The target is a TIGR04255 family protein from Gammaproteobacteria.

Target sequence: MVNKIVAKKASIRFEKLGVSGLKSKLEALQEALRDRFPKSHMPRVQALNIDLTNPNAVQVDQDGAYELHMVSADNVHALKIGNQGFDYSVRNYVPFEEQKEMFLHVVSMVMRAMDVKYVGHISMQNINMLAFDAEGAAANIRENSPFAVTDKGIDEAWQRVGAATRHDYELDDGLIGLVVHSTIAHEGQSFIPQPEWELWQFMGGIPVVQERSLLLTISVAHHQQGKEQRAPQGVSLVNLDLQDVENKFDQIHEHLNRTYGSITKES

Starting minibinder sequence: SITLLIYAFDEEKNAPFKYSGKADDSDFSEKLKQMLRDLVKENAPDMDEKSIDEHVEEFVRKVKEEFKGKYIAILVIDKF

A model of the two together, with the target as the first chain:
């Protein structure tokens, strides 16, 4: 299999934890994970809310939250842990079995250190970088695919510099969501979303597109409950069960992998 | 409403954030004013210039007060 993956991310959300004692819990977690993630820091993160109906309503969180950022010695694995969950990011590629082992290890450590009782959505994302062929199509995308974006302009005089598609899908009344996003990416562009830039900089640098490519991002999320069964706010939490988390992580990986296979030419 | 996520550090970070700098630096303050002005116009296109100025001045005042002496990076977050 020719690997086109340039970044992977796995995420889990849990009930919103209070900020009281958060720093000490994150410090305990930092020690628990030091063997695998020896580089770490704990930036303070605050939200500002601006109410456009009231100019005096700019509000700053007086005691802002902390995030724990941790990175493996080789800069391949990174964690971003806060009071509502964590993201596990991978630079380039590791096999799914390795990603799963690390993800579940971190879940077990977070569960104990932060006393997590409930789990929200579980998600997985792969970012793929596909070269364009001589005809301006991404070499690995199946012909007539709705996800194909050509590099060709209107004619020889016009160069296409931007084109993108986004397709959102649901399975089982929204129990599982899938997003497929493809876009033309130019040399020097970052393909890491801006909210992740601090983590990636700490992880040894924010990667950039090396040559003009089609950026294909596939994201799958398990929302714990379908829309009919969800609370009116659209938020679902279930009791934390490590085996259930593993089963759902396997499930969304299978959906992601099959989606990639349906979009791309097999190598 | 507009939500901004602010990271704060005791020392300068070498990251390519679009809106980063020392919180009480005047050049950085002017960048923040322009950023917020652009955001307000995008999200509330009918707001008059006086109201925009009031939001911008209050934002900069709060940032300077809360993060005095800190290096900050500001990220604009989607509305959901």
């Amino acid at each position: 299999m020719v690997n086109k993956i340039v970044a992977k991310k796995a995420s889990i959300r849990f009930e919103k934890l209070g900020v009281s004692g958060l720093k000490s819990k994150l410090e305990a977690l930092q020690e628990a994970l030091r063997d695998r993630f020896p580089k770490s820091h704990m930036p303070r993160v605050q939200a500002l809310n601006i109410d456009l109906t009231n100019p005096n309503a700019v509000q700053v969180d007086q005691d802002g939250a902390y995030e724990l950022h941790m990175v493996s010695a080789d800069n391949v694995h990174a964690l971003k842990i806060g009071n509502q969950g964590f993201d596990y990011s991978v630079r380039n590629y590791v096999p799914f079995e390795e990603q799963k082992e690390m993800f579940l290890h971190v879940v077990s450590m977070v569960m104990r250190a932060m006393d997590v009782k409930y789990v929200g959505h579980i998600s997985m994302q792969n970012i793929n970088m596909l070269a364009f062929d001589a005809e301006g199509a991404a070499a690995n995308i199946r012909e007539n695919s709705p996800f194909a974006v050509t590099d060709k302009g209107i004619d020889e005089a016009w160069q296409r510099v931007g084109a993108a598609t986004r397709h959102d899908y649901e399975l089982d009344d929204g129990l599982i969501g899938l997003v497929v996003h493809s876009t033309i990416a130019h040399e020097g562009q970052s393909f890491i979303p801006q909210p992740e830039w601090e983590l990636w900089q700490f992880m040894g640098g924010i990667p950039v597109v090396q040559e003009r490519s089609l950026l294909l991002t596939i994201s799958v999320a398990h929302h714990q409950q379908g829309k009919e069964q969800r609370a009116p706010q659209g938020v679902s939490l279930v009791n934390l069960d490590l085996q259930d988390v593993e089963n759902k992580f396997d499930q969304i990986h299978e959906h992601l992998n099959r989606t990639y296979g349906s979009i791309t030419k097999e190598s | 409403s507009i939500t901004l996520l602010i990271y704060a550090f005791d020392e300068e970070k070498n990251a390519p954030f679009k809106y980063s700098g020392k919180a009480d630096d005047s050049d950085f303050s002017e960048k923040l004013k322009q950023m917020l002005r652009d955001l307000v116009k995008e999200n509330a296109p009918d707001m008059d210039e006086k109201s925009i100025d009031e939001h911008v001045e209050e934002f900069v005042r709060k940032v300077k007060e809360e993060f005095k002496g800190k290096y900050i990076a500001i990220l604009v977050i989607d509305k959901f």

All structures and binding effects here are computed predictions, not experimental measurements.

Problem: Binder L4, in the first strand, makes a backbone hydrogen bond with target L48. What does L4M do?

Solution: It is predicted to strengthen binding and joins the baseline, the best design so far. M4 keeps the backbone bond. Binder Y7 trades hydrogen bonds to target E67 and K80 for contact with E198, which binder F9 loses. These shifts do not clearly explain the gain.

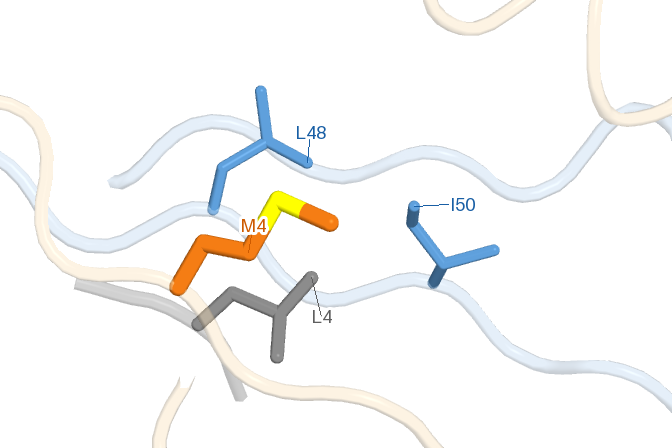
L4M near target L48 and I50, with the old side chain gray, the new one orange and target residues blue. These views use one predicted model apiece and draw its polar contacts as dashes; the text follows the consensus of the predictions, so the two can differ.

Problem: Binder F9 rests against target H41 and P43. How does F9I fare?

Solution: It ranks far lower and is dropped. No reliable bound arrangement emerges. Branched isoleucine may be unable to cover histidine and proline as a flat ring does.

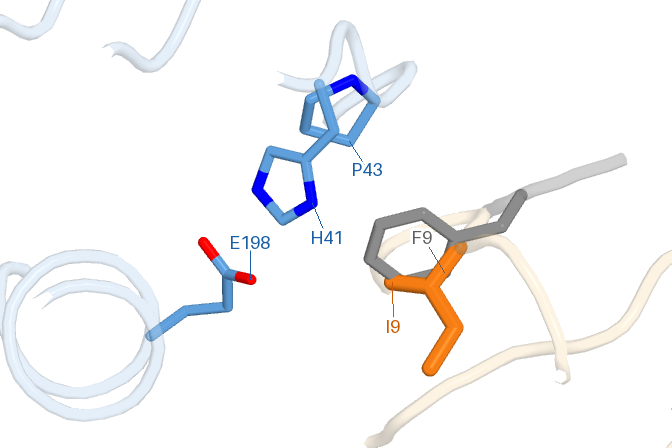
F9I, overlaid on the earlier pose, with target H41, P43 and E198.

Problem: Binder I2 pairs its backbone with target I50 and touches L52. What follows from I2L?

Solution: The modelled interaction gets weaker, so I2 stays. Both contacts survive, leaving the loss unexplained, though isoleucine generally suits strands better than leucine.

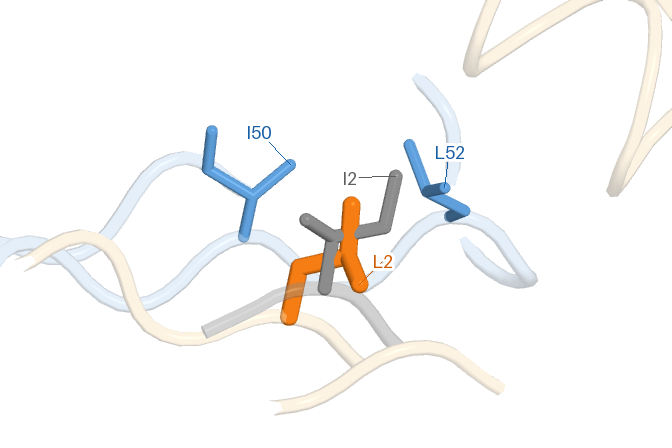
I2L beside target I50 and L52.

Problem: Binder I6 pairs its backbone with target Q46 and leans on L48. What about I6S?

Solution: It is expected to hurt greatly and is discarded. The complex cannot be modelled with confidence. Small, polar serine probably removes both hydrophobic cover for target L48 and support for the strand.

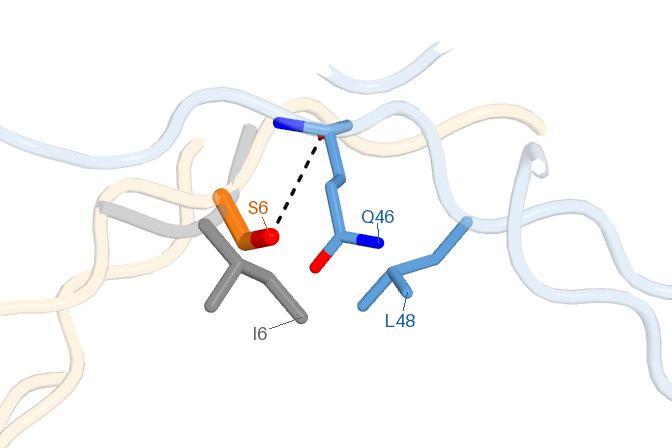
I6S with target Q46 and L48.

Problem: Binder F9 still lies on target H41 and P43. How does F9H compare?

Solution: It ranks lower, and F9 remains. Histidine keeps target P43 and hydrogen-bonds to E198, but loses H41. Its milder penalty than isoleucine's suggests that a ring matters, preferably a nonpolar one.

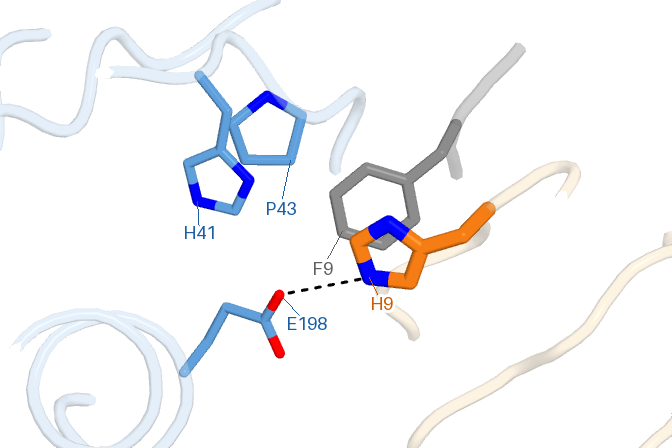
F9H among target H41, P43 and E198.

Problem: Binder L5 sits against target A47 and P195. What does L5N do?

Solution: Predicted binding weakens sharply, and the mutation is dropped. There is no dependable pose to inspect, but a polar amide is probably a poor partner for these nonpolar residues.

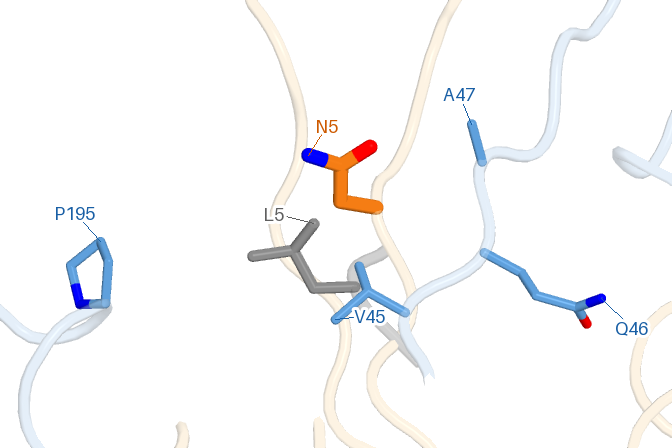
L5N near target V45, Q46, A47 and P195.

Problem: Binder loop residues A15 and K70 have no consistent target contact. How do A15F and K70D fare together?

Solution: The pair is expected to help, and both enter the baseline. F15 finds no steady partner, while D70 forms a salt bridge with target R44. Binder F67 also meets R44, and binder E66 loses target V60. Charge complementarity is a plausible reason, but this step cannot separate the mutations.

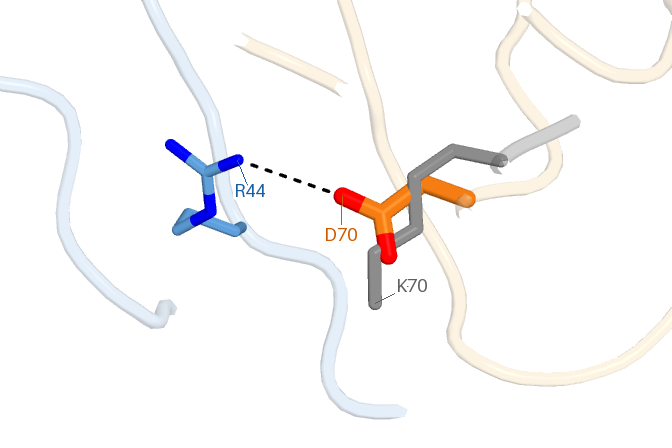
K70D beside target R44.

Problem: Binder A8 makes a backbone hydrogen bond with target R44. What happens with A8F?

Solution: The modelled interaction weakens, so alanine stays. F8 keeps the bond and presses against target R44 and Q46, but binder F9 loses target H41 and P43, and binder L5 trades target P195 for V45. The bulky ring seems to displace useful neighbouring contacts.

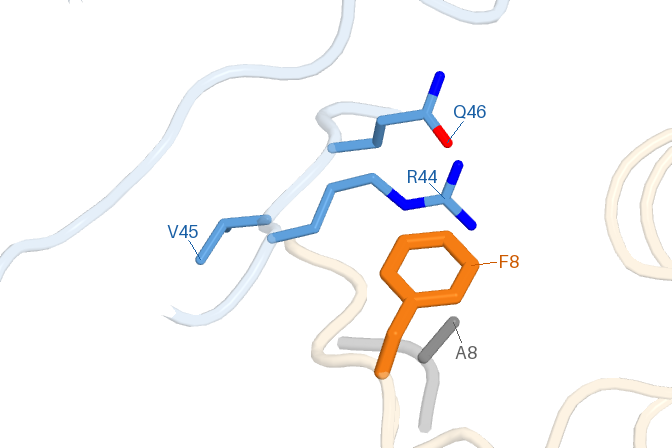
A8F with target R44, V45 and Q46, the old binder overlaid on the new pose.

Problem: Binder F9 touches target H41 and P43, while binder H55, in the second helix, touches target L52 and P55. What do F9R and H55F do together?

Solution: They rank far lower, and neither is kept. No trustworthy pose results. The earlier losses at binder position 9 make F9R the suspect, though this step alone cannot assign blame.

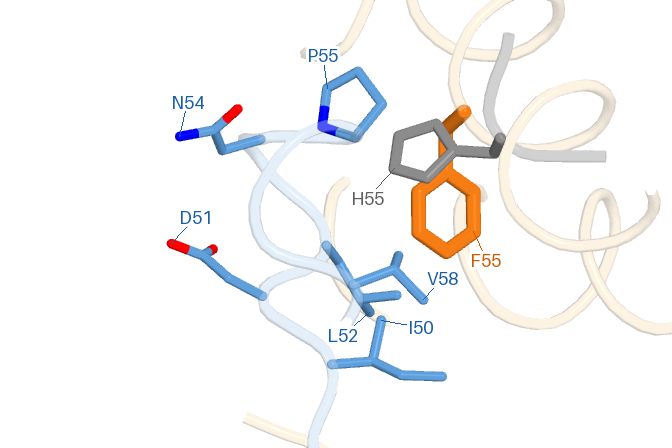
H55F near target I50, D51, L52, N54, P55 and V58.

Problem: F80, the binder's last residue, has no lasting target contact. What does F80L do?

Solution: Predicted binding is essentially unchanged, and the baseline stands. Leucine finds no regular partner either, consistent with a position outside the interface.

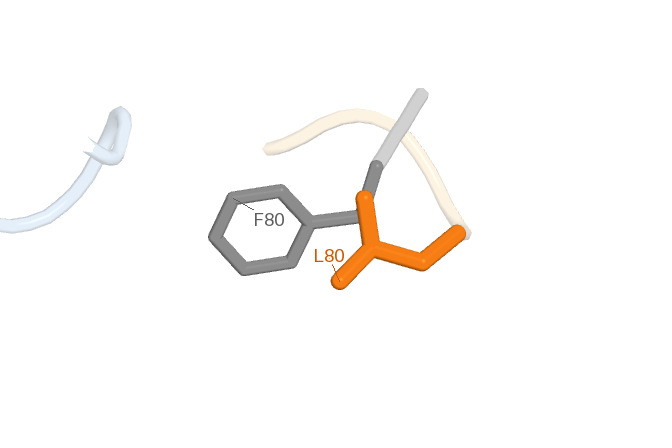
F80L, the old binder overlaid on the new pose, with no target residue close enough to draw.

Problem: Binder F15 has no stable partner on the target. How does F15Q fare?

Solution: It ranks about level and is not adopted. Q15 only grazes target Q201, which binder F17 now also touches. The ring at position 15 appears dispensable, pointing to K70D as the likelier source of that pair's gain.

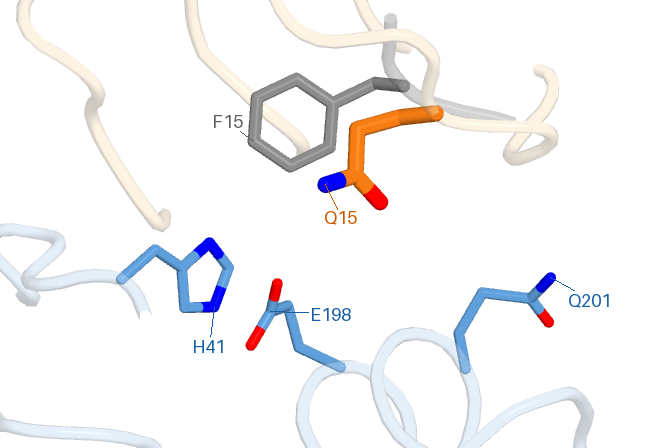
F15Q with target H41, E198 and Q201.

Problem: Binder I77, in a loop, contacts target Q194 and P195. What follows from I77L?

Solution: The modelled interaction gets stronger, and L77 is carried forward. It keeps target Q194 but loses P195, and binder E66 loses its salt bridge with target R44. The contacts do not account for the improvement.

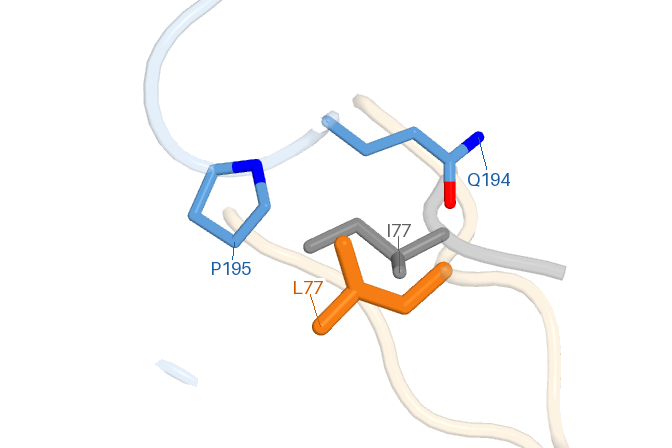
I77L beside target Q194 and P195.

Problem: Binder H55 touches target L52 and P55 and hydrogen-bonds to the backbone of D51. What does H55F do alone?

Solution: It is predicted to strengthen binding and joins the baseline. F55 gives up the hydrogen bond and target L52 but lies against I50 and P55. Binder M4, A44 and F59 gain target L48, L52 and V58 respectively, while binder L36 loses target I50 and binder E58 and K62 stop packing against V58. A nonpolar ring probably suits this greasy patch better, which further implicates F9R in the earlier paired loss.

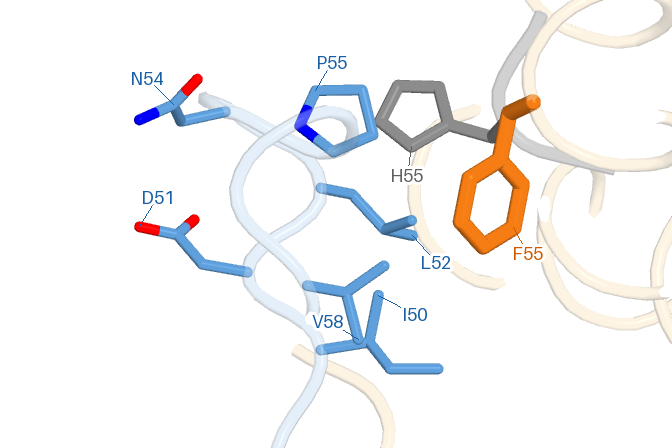
H55F among target I50, D51, L52, N54, P55 and V58.

Problem: Binder K62, in the second helix, hydrogen-bonds to the backbone of target V58 and touches V60. What about K62Y?

Solution: The ranking hardly moves, so K62 stays. Tyrosine hydrogen-bonds to target Q46 instead and contacts L48 and V60. Binder M4 shifts from target L48 to I50, and binder E66 stops packing against target V60 and Q62. Gains and losses may cancel.

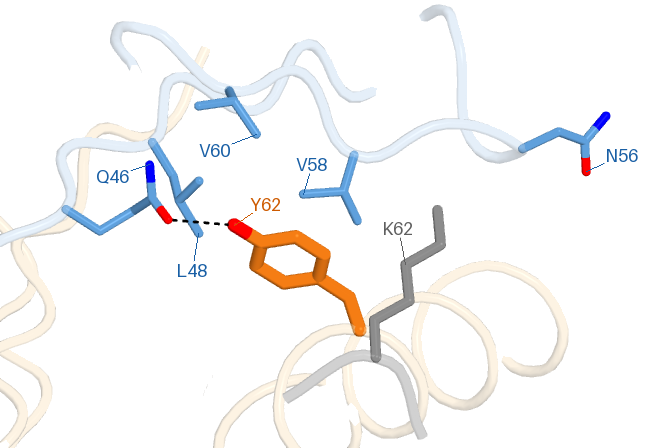
K62Y with target Q46, L48, N56, V58 and V60.

Problem: Binder loop residue D78 rests on target Q194 and makes a backbone hydrogen bond to it. How does D78N fare?

Solution: It is expected to hurt and is dropped. N78 holds no steady target contact and, among other shifts, binder S1 loses its hydrogen bond to target N49. Aspartate's charge may help position this loop.

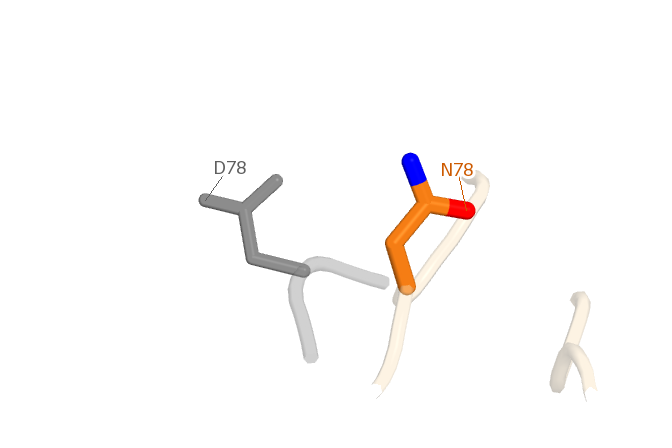
D78N, the old binder overlaid on the new pose, with no target residue close enough to draw.

Problem: Binder T3, in the first strand, only brushes target L48 and N49. What does T3N do?

Solution: The modelled interaction is about the same, and T3 remains. N3 hydrogen-bonds to target N49, and binder F67 gains target V60. The new bond may merely replace one with water.

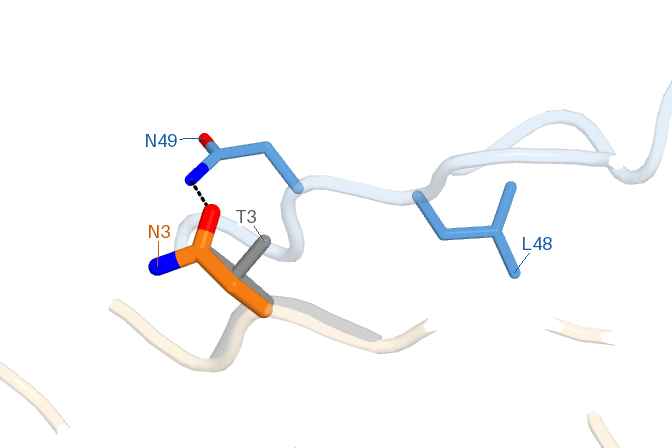
T3N beside target L48 and N49.

The best design carries L4M, A15F, K70D, I77L and H55F, and ranks far higher than the start, with a confidently predicted interface.

Final sequence: SITMLIYAFDEEKNFPFKYSGKADDSDFSEKLKQMLRDLVKENAPDMDEKSIDEFVEEFVRKVKEEFKGDYIAILVLDKF

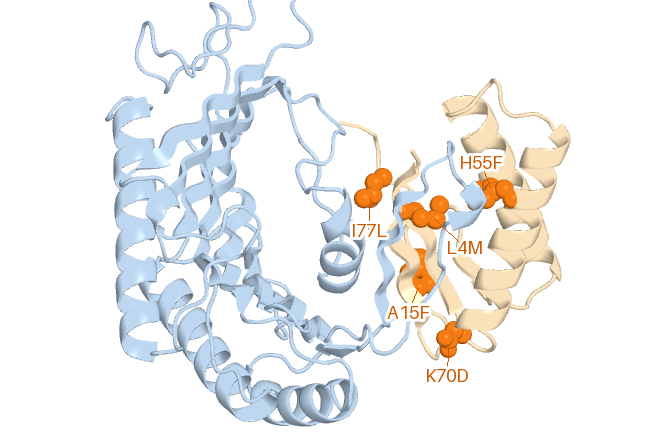
The whole final complex, with the target pale blue, the binder pale orange and side chains that differ from the start as orange spheres.

The predictions favor a binder strand whose positions 2, 4, 6 and 8 pair through the backbone with target I50, L48, Q46 and R44. Along it, they prefer isoleucine at 2, methionine at 4, hydrophobic side chains at 5 and 6, a small residue at 8, and phenylalanine at 9 against target H41 and P43.

Beyond the strand, they favor phenylalanine at binder 55 against target I50 and P55, leucine at 77 and aspartate at 78 beside target Q194, and probably an acid at 70 facing target R44. Binder positions 3, 15, 62 and 80 tolerate the substitutions tried. The changes to avoid are polar residues at 5 or 6, bulk at 8, replacing the ring at 9, and neutralizing 78.